# Nanobody mutants against orotate phosphoribosyltransferase

The target is orotate phosphoribosyltransferase from *Thermodesulfobium*.

Target sequence: MSENNEVLVFLKKHNAIVYGHFLYTSGKHGEVYINKDAIYIKPKVVSELCLKMSMMVKDIDFEVVCAPTIGGVILSQWIAYHSSNLKNTEILSVFSEEVNGRRVLKRGYDKVVENKKILVVDDILTTGSSIKKVINAVRDCKGIVQGSVCLVNRGQVKAKDIDSPFLTSLLSIDFKSYEPEECPLCKRNIPINTDLGKGKKLQNL

Starting nanobody, numbered sequentially along the chain: QVQLQESGGGLVQPGGSLRLSCAASGSESPIPAFGWYRQPPGKQREWVAWILLKGLTVYADSVKGRFAISRDNAKNTVYLQMNDLKPEDTAVYYCNAYTSDGNSWGQGTQVTVSS

A model of the two together, with the target as the first chain:
Amino acid sequence: MSENNEVLVFLKKHNAIVYGHFLYTSGKHGEVYINKDAIYIKPKVVSELCLKMSMMVKDIDFEVVCAPTIGGVILSQWIAYHSSNLKNTEILSVFSEEVNGRRVLKRGYDKVVENKKILVVDDILTTGSSIKKVINAVRDCKGIVQGSVCLVNRGQVKAKDIDSPFLTSLLSIDFKSYEPEECPLCKRNIPINTDLGKGKKLQNL
Amino acid sequence: QVQLQESGGGLVQPGGSLRLSCAASGSESPIPAFGWYRQPPGKQREWVAWILLKGLTVYADSVKGRFAISRDNAKNTVYLQMNDLKPEDTAVYYCNAYTSDGNSWGQGTQVTVSS
């Protein structure tokens, strides 16, 4: 069994990957919804996923893990915790905040990353825009980006697209979205899920 | 303090198979992750595979598709099935247990792949 399949089964078991008929923000339809908040409320599940992510990057030399707010902060803490234990050295965790469309290292975090080897993490990659802003923020503070890791890559994002020396993901999903008139789930009369995604607005109809 | 005891090493011809076992004792809690590492002659110890408590696995690229890690939680034991062995797999293989206190190591078992 490929690592992608076993991770997918694990995430489905914990309701983080849900199959169905979903309405996306774009107005398109799709078959897969990533419900990351279903796992963020479960520390033992997050810890297990982050231990696996830490093992996937164990051969990368880094001193600090940096992530964007908000969900990435949870991952950054667990990855730094597990990596500290795996490497028998203190690995620090910081985060970037969005200010006027840019990512910034506040709270003295600019000094924490200065001249340090940095692992950048994020939860869900679609275009890679968010994680690229984190990488730029780290470099603006003289941090040395050694690589990047994400929980789910659903945009076929490559290391080159985000200017990272290395990119890996716990799960890669190549899924399609459809215009409503071309959606195969509509043609099969499968109702749009009203609990997840933009379909919640349909509950009032 | 977790104690680890490896077994199953030996001499095997290229293309052959071996199964390593490692029994853990001295832990009051389930071990969050077991791992296998190896130290080839004249080289630093390198990671081979990990298995997490819930069964998720991670493999080094050099062993993917040839090695399989598994665990028996009732016996507190981890296994490494090594198939299609190559001369470059020759090493001392170390069992590792990851806990909240960090890593614990076994004494190692020699695997030699030679014609």
């Amino acid at each position: 069994m490929s690592e992608n399949n076993e991770v997918l089964v694990f995430l489905k078991k914990h309701n983080a990957i849900v199959y169905g008929h979903f309405l996306y923000t774009s107005g398109k339809h799709g078959e897969v919804y990533i419900n990351k908040d279903a796992i963020y409320i479960k520390p033992k599940v997050v810890s297990e996923l982050c231990l696996k992510m830490s093992m996937m990057v164990k051969d990368i030399d880094f001193e600090v893990v940096c992530a964007p707010t908000i969900g990435g902060v949870i991952l950054s803490q667990w990855i730094a915790y597990h990596s500290s234990n795996l490497k028998n050295t203190e690995i620090l965790s910081v985060f970037s905040e969005e200010v006027n469309g840019r990512r910034v290292l506040k709270r003295g975090y600019d000094k924490v990353v200065e001249n340090k080897k940095i692992l950048v993490v994020d939860d869900i990659l679609t275009t890679g825009s968010s994680i690229k802003k984190v990488i730029n923020a780290v470099r603006d503070c003289k941090g040395i980006v050694q690589g990047s890791v994400c929980l789910v890559n659903r945009g076929q994002v490559k290391a080159k697209d985000i200017d990272s020396p290395f990119l890996t993901s716990l799960l890669s999903i190549d899924f399609k979205s459809y215009e409503p008139e071309e959606c195969p789930l509509c043609k099969r009369n499968i109702p749009i899920n009203t609990d997840l995604g933009k379909g919640k607005k349909l509950q009032n109809l | 303090q977790v104690q680890l005891q490896e077994s199953g090493g030996g001499l095997v011809q290229p293309g052959g198979s071996l199964r390593l076992s490692c029994a853990a004792s001295g832990s009051e809690s389930p071990i969050p992750a077991f791992g296998w590492y190896r130290q080839p002659p004249g080289k630093q110890r390198e990671w081979v595979a990990w298995i997490l408590l819930k069964g998720l696995t991670v493999y080094a690229d050099s062993v993917k598709g040839r090695f399989a890690i598994s665990r028996d939680n009732a016996k507190n034991t981890v296994y490494l099935q090594m198939n299609d062995l190559k001369p470059e797999d020759t090493a001392v293989y170390y069992c590792n247990a990851y806990t909240s206190d960090g890593n614990s190591w076994g004494q190692g078992t020699q695997v030699t792949v030679s014609s």

All structures and binding outcomes here are computed, not measured.

## What do serine in place of Pro30 and asparagine in place of Leu56 do to the nanobody?

Computed binding goes down, so the starting design remains the parent, the best design so far. Its Leu56, in CDR2, rests against the target's Glu6, Phe10, Glu48 and Lys52, while Pro30 in CDR1 makes no lasting contact. Putting a polar amide beside Phe10 is the likelier problem, though the mutations come as a pair.

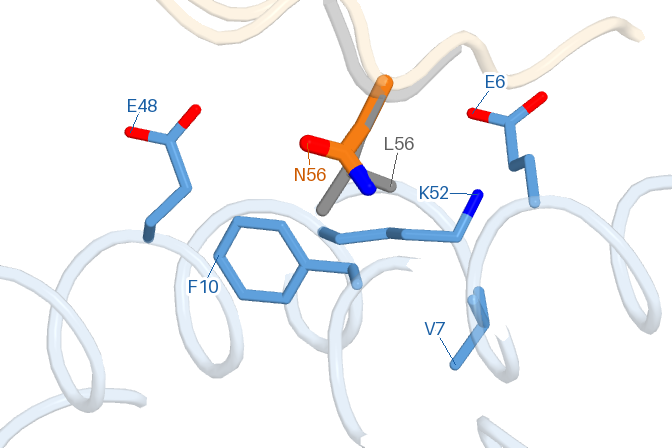
Asparagine (orange) in place of Leu56 (gray), overlaid on the parent's pose, with target residues including Phe10 and Lys52 in blue. Here and below, any dashes link polar atoms that lie close in one sampled model; the text follows the consensus of the predictions, so the two can differ.

## What about lysine in place of Thr57 and asparagine in place of Tyr59?

The modelled interaction gets weaker. In the parent, Thr57 hydrogen-bonds to the target's Glu6 and Lys52, and the Tyr59 backbone bonds to the target's Glu3. The mutant cannot be placed reliably, so disruption of this polar stretch of CDR2 is only an inference.

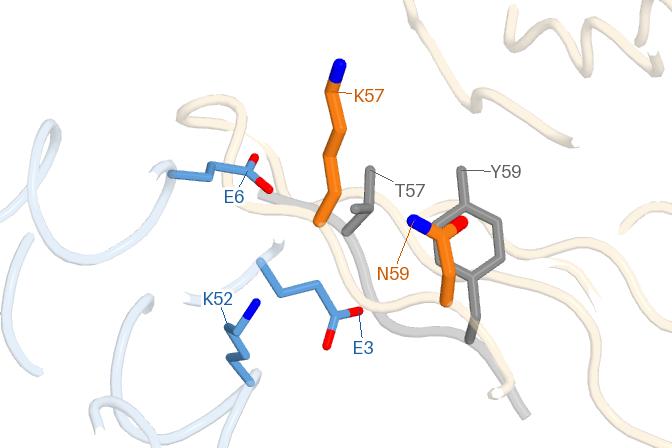
Lysine in place of Thr57 and asparagine in place of Tyr59, with target Glu3, Glu6 and Lys52.

## How does isoleucine in place of Val58 fare?

Computed binding goes up, and this mutant becomes the parent. Both side chains lie against the target's Lys52 and Met55. Isoleucine keeps valine's branched shape and adds a carbon, which probably fills the space between CDR2 and these residues more snugly.

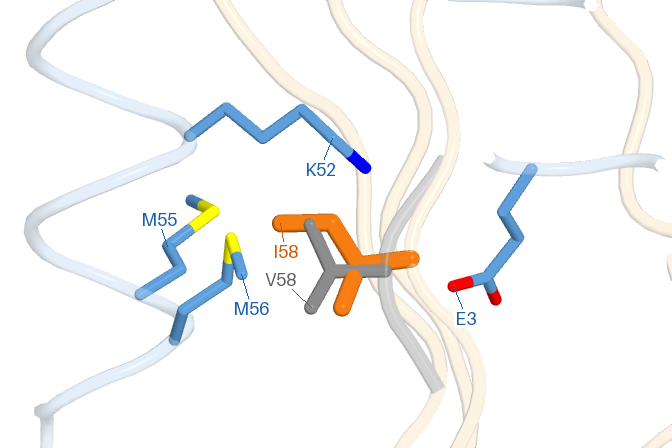
Isoleucine in place of Val58, with target Lys52, Met55 and Met56.

## What happens with glutamate in place of Tyr59?

The modelled interaction gets much weaker. Tyr59 only grazes the target's Glu3, so lost contact explains little. Repulsion between the new carboxylate and Glu3 is plausible, but there is no dependable structure of the mutant complex to confirm it.

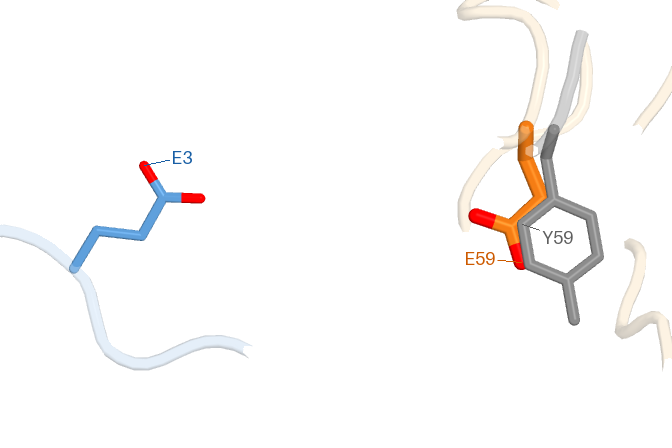
Glutamate in place of Tyr59, with target Glu3.

## And glycine in place of Leu56, with methionine in place of Ser100?

Computed binding drops sharply. Glycine removes the side chain that the parent sets against the target's Glu6, Val7, Phe10 and Lys52. Ser100 in CDR3 merely brushes the target's Tyr81, so suspicion falls mainly on the missing leucine, although methionine may contribute.

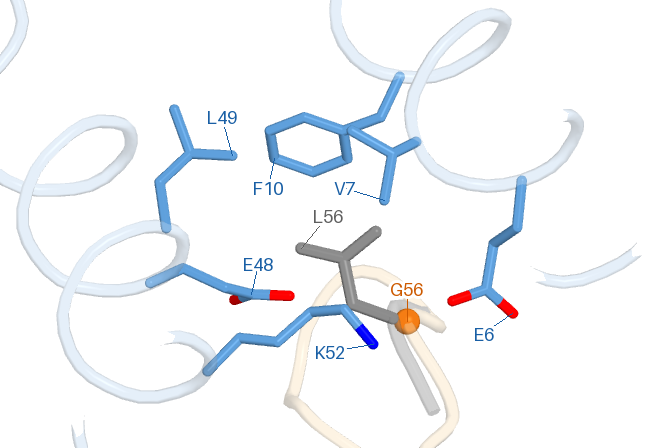
Glycine in place of Leu56, overlaid on the parent's pose, with target Val7, Phe10 and Lys52.

## What does asparagine in place of Leu56 do alone?

It makes the modelled interaction far weaker. Asparagine is close to leucine in size, but its amide needs hydrogen-bond partners that the target's Val7 and Phe10 side chains cannot offer. With the mutation isolated, the case for a hydrophobic residue here is firmer.

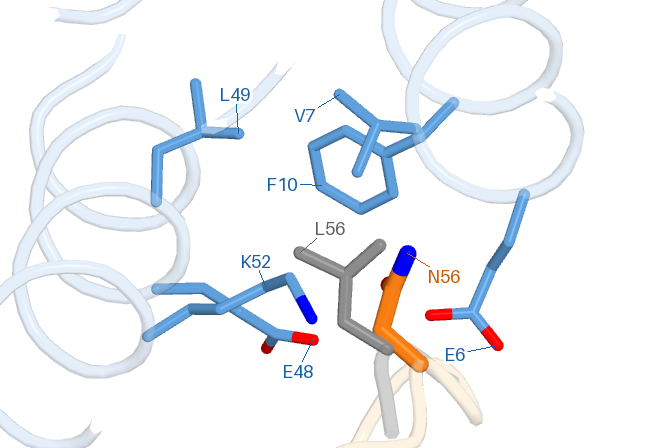
Asparagine in place of Leu56, overlaid on the parent's pose, with target Val7, Phe10 and Leu49.

## What comes of leucine in place of Trp50 and tryptophan in place of Ile58?

Computed binding goes down a long way. Both original CDR2 residues touch the target's Met55, and Ile58 also meets its Lys52. The pair stays hydrophobic while the large ring changes position, which suggests that this surface is sensitive to where the bulk sits.

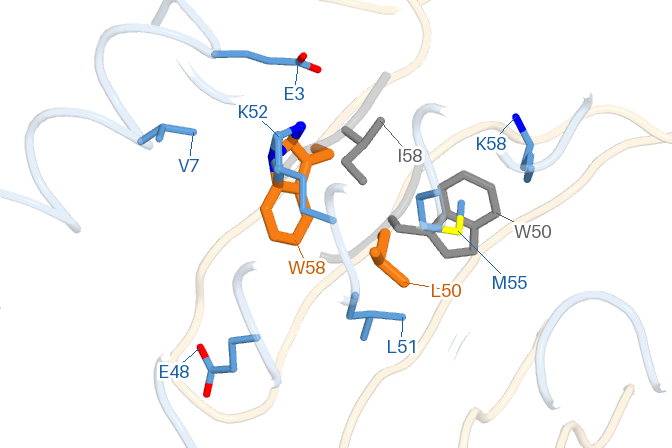
Leucine in place of Trp50 and tryptophan in place of Ile58, with target Lys52 and Met55.

## How about serine in place of Tyr98?

The result is a much weaker modelled interaction. From CDR3, Tyr98 lies against the target's Leu51, His82, Asn85 and Leu86, hydrogen-bonding to His82 and Asn85. Serine retains a hydroxyl but is probably too short to reach those partners or cover the leucines.

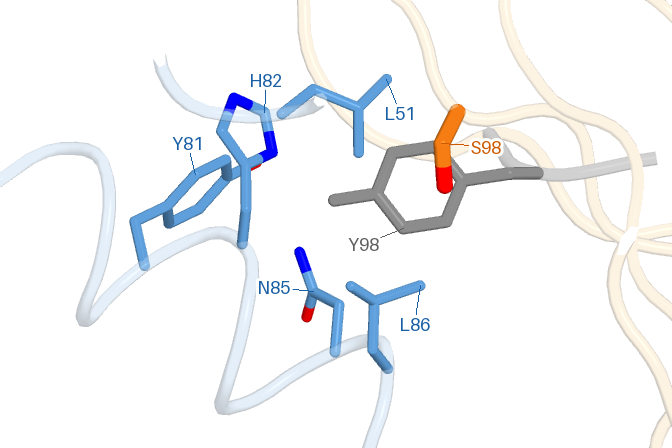
Serine in place of Tyr98, with target Leu51, His82, Asn85 and Leu86.

## What changes with serine in place of Leu52?

Computed binding goes down. Leu52 in CDR2 nestles among the target's Glu48, Leu51, Lys52 and Met55, whereas serine offers only a hydrogen bond to Glu48. The nanobody's Trp50 picks up contact with target Leu51 and Lys52, but its Gly55 loses a backbone bond to Glu48, and its Lys54 and Leu56 lose some packing. The new bond apparently cannot cover these losses.

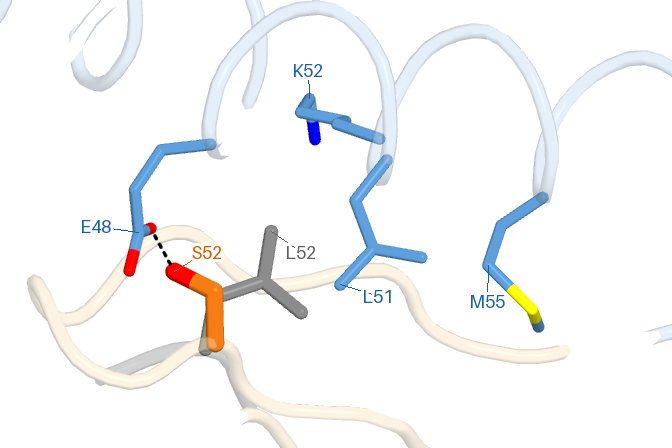
Serine in place of Leu52, with target Glu48, Leu51, Lys52 and Met55.

## How does tyrosine in place of Leu56 compare?

The modelled interaction weakens greatly, and no convincing bound arrangement emerges. An aromatic ring might seem a good partner for the target's Phe10, but tyrosine is longer, flatter and polar at its tip. It probably fits poorly where leucine sits among target Val7, Phe10 and Lys52.

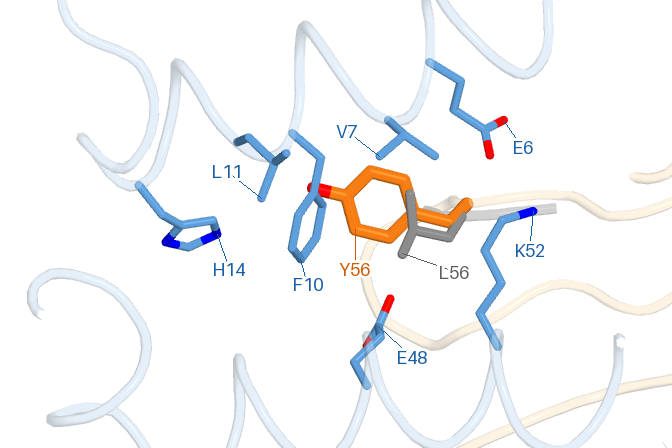
Tyrosine in place of Leu56, overlaid on the parent's pose, with target Val7, Phe10 and His14.

## What about valine in place of both Leu56 and Tyr98?

Computed binding falls steeply. At position 56, valine may stop short of the target's Val7 and Phe10. At position 98, it gives up the ring and hydroxyl that meet the target around His82 and Asn85. Either mutation could account for the fall.

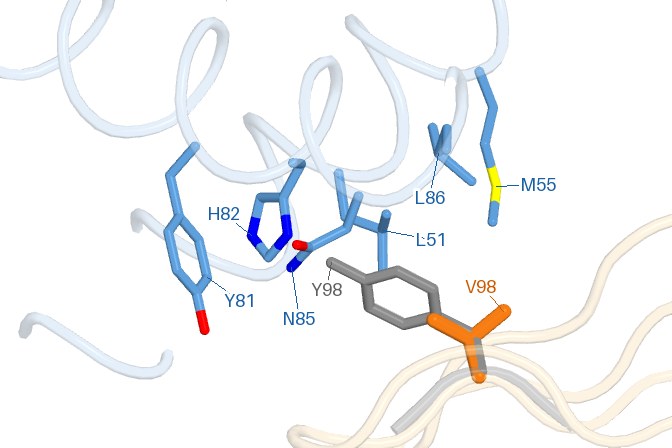
Valine in place of Tyr98, overlaid on the parent's pose, with target His82, Asn85 and Leu86.

## What do leucine in place of Lys54 and aspartate in place of Thr99 do?

The modelled interaction gets much stronger, and both mutations pass into the new parent. Leu54 in CDR2 keeps lysine's contacts with the target's Phe10, Val45 and Glu48, including the backbone bond to Glu48. It may suit this partly greasy spot better, and it removes a positive charge near the target's Lys44.

Elsewhere, the nanobody's Trp47 gains contact with target Met55, its Trp50 reaches target Leu86, and its Leu56 backbone bonds to Glu48, while its Leu52 and Tyr98 shed some contacts. Position 99 in CDR3 has no persistent target contact before or after, but its share of the gain cannot be separated out.

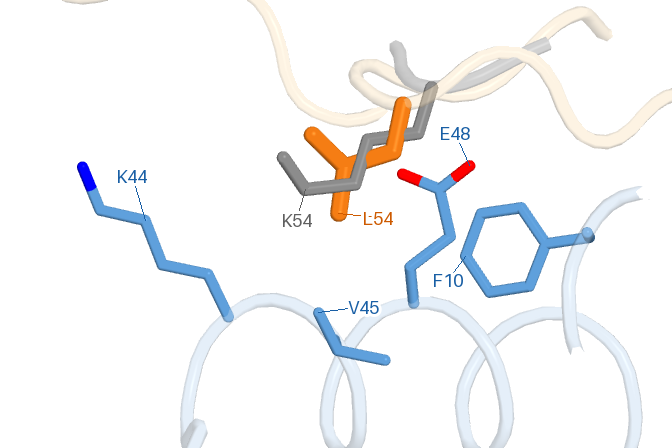
Leucine in place of Lys54, with target Phe10, Lys44, Val45 and Glu48.

## What follows from valine in place of both Gly55 and Ile58?

Computed binding goes down heavily. Both positions keep their target partners, yet the nanobody's Trp47, Trp50 and Leu56 lose touch with target Met55, Leu86 and Val7, respectively. Valine at 58 undoes an earlier gain, and valine at 55 may strain a turn that relies on glycine's flexibility.

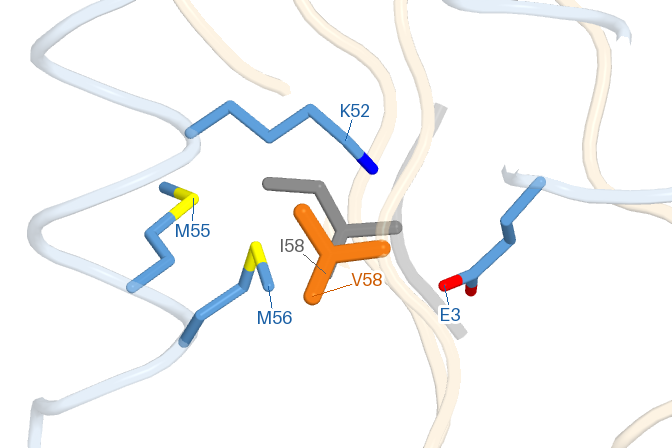
Valine in place of Ile58, with target Lys52 and Met55.

## How do lysine in place of Leu52 and tyrosine in place of Leu54 fare?

This mutant's modelled interaction is far weaker. Lysine brings a positive charge to a site against the target's Leu51 and Lys52, while tyrosine may crowd the target's Phe10 and Val45. With no trustworthy placement of the mutant, both explanations remain tentative.

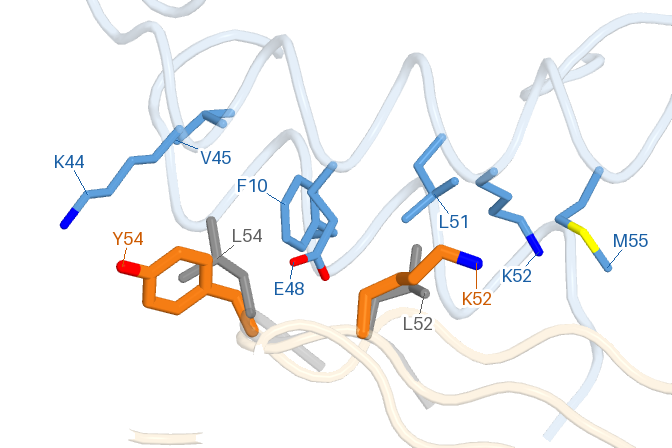
Lysine in place of Leu52 and tyrosine in place of Leu54, overlaid on the parent's pose, with target Phe10, Glu48 and Lys52.

## And threonine in place of Trp50, with arginine in place of Leu56?

Computed binding plunges. Threonine is probably too small to span the target's Met55 and Leu86 as Trp50 does. Arginine puts a long, charged side chain where leucine meets the target's Val7, Phe10 and Leu49, a likely mismatch despite the glutamates nearby.

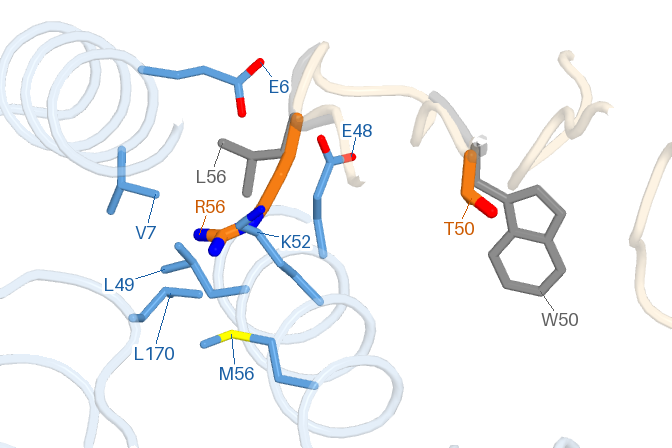
Threonine in place of Trp50 and arginine in place of Leu56, overlaid on the parent's pose, with target Val7, Leu49 and Lys52.

## What happens with glutamate in place of Gly55 and aspartate in place of Tyr59?

The modelled interaction becomes much weaker. Position 55 keeps its backbone bond to the target's Glu48, and position 59 has no stable contact either way. The nanobody's Trp47 and Leu56 lose some packing while its Leu52 and Tyr98 gain some, so contacts give no clear explanation. The added acids may be repelled by the target's Glu48 and Glu3.

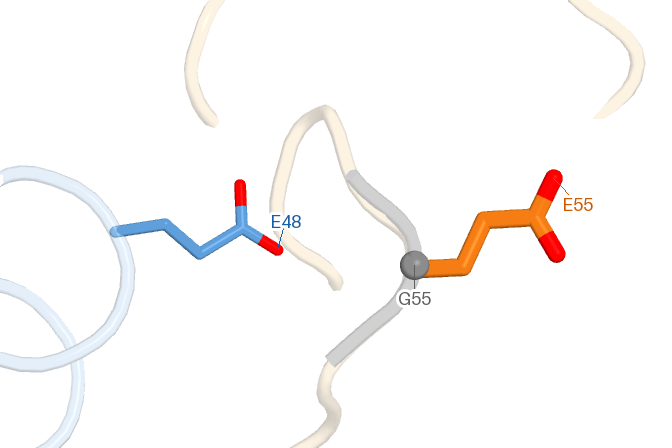
Glutamate in place of Gly55, with target Glu48.

## What is the effect of glycine in place of Thr57?

Computed binding goes down sharply. Threonine holds the target's Glu6 through both side chain and backbone, whereas glycine keeps only the backbone bond to the target's Lys52. The nanobody's Tyr59 now bonds to Glu6, but its Leu56 loses that residue and its Tyr98 loses target Leu86. Threonine seems to help hold the loop in position.

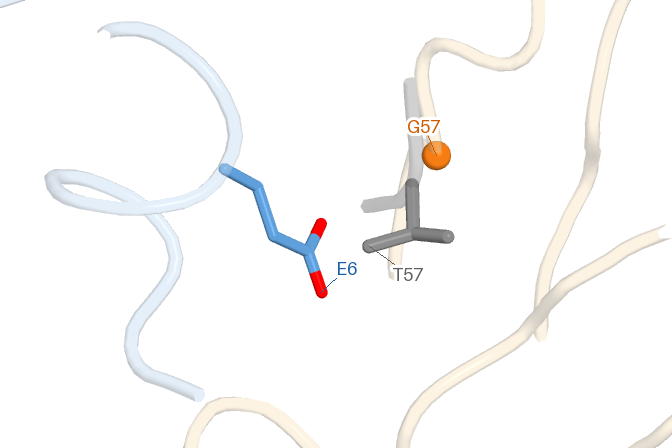
Glycine in place of Thr57, with target Glu6.

## What about proline in place of Ile31 and serine in place of Leu53?

The modelled interaction gets stronger, and both mutations are kept. Ser53 in CDR2 preserves the backbone bond to the target's Glu48 and adds a bond from its hydroxyl, a plausible source of the gain. Pro31, like the isoleucine before it, makes no lasting target contact, though it could help by stiffening CDR1.

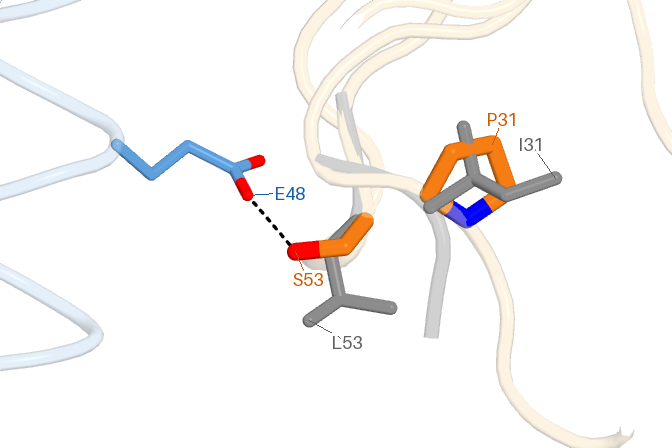
Proline in place of Ile31 and serine in place of Leu53, with target Glu48.

## What does this target want from a binder?

That last mutant is the best of the series, with computed binding far above the starting design's and a confidently predicted interface. It carries Pro31, Ser53, Leu54, Ile58 and Asp99.

Final sequence: QVQLQESGGGLVQPGGSLRLSCAASGSESPPPAFGWYRQPPGKQREWVAWILSLGLTIYADSVKGRFAISRDNAKNTVYLQMNDLKPEDTAVYYCNAYDSDGNSWGQGTQVTVSS

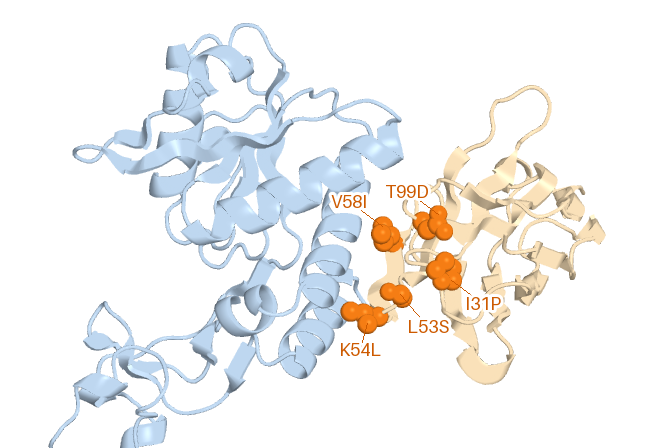
The whole final complex, with the target pale blue, the nanobody pale orange and side chains that differ from the start as orange spheres.

The predictions favor a CDR2 that lays well-fitted hydrophobic side chains along the target's helices: leucines at 52, 54 and 56, and isoleucine at 58. Position 56, facing target Val7, Phe10 and Leu49, looks especially selective, since every mutant that alters it loses computed binding. The nanobody's Trp50 and framework Trp47 cover target Met55. Tyrosine is favored at 98, although in the final model it retains only its packing against target Leu86.

Polar groups are favored where they add to this packing. The nanobody's backbone from 53 to 56 and its Ser53 hydroxyl bond to target Glu48, its Thr57 holds target Glu6 and Lys52, and its Lys64 forms a salt bridge with target Glu3. Ser53 and Leu54 each arrive with another mutation, so their individual benefits are inferred.

The predictions argue against shrinking the hydrophobic anchors, making them polar or exchanging the aliphatic ones for large rings. They also favor keeping Thr57, probably keeping Gly55, and avoiding new negative charges beside the target's glutamates.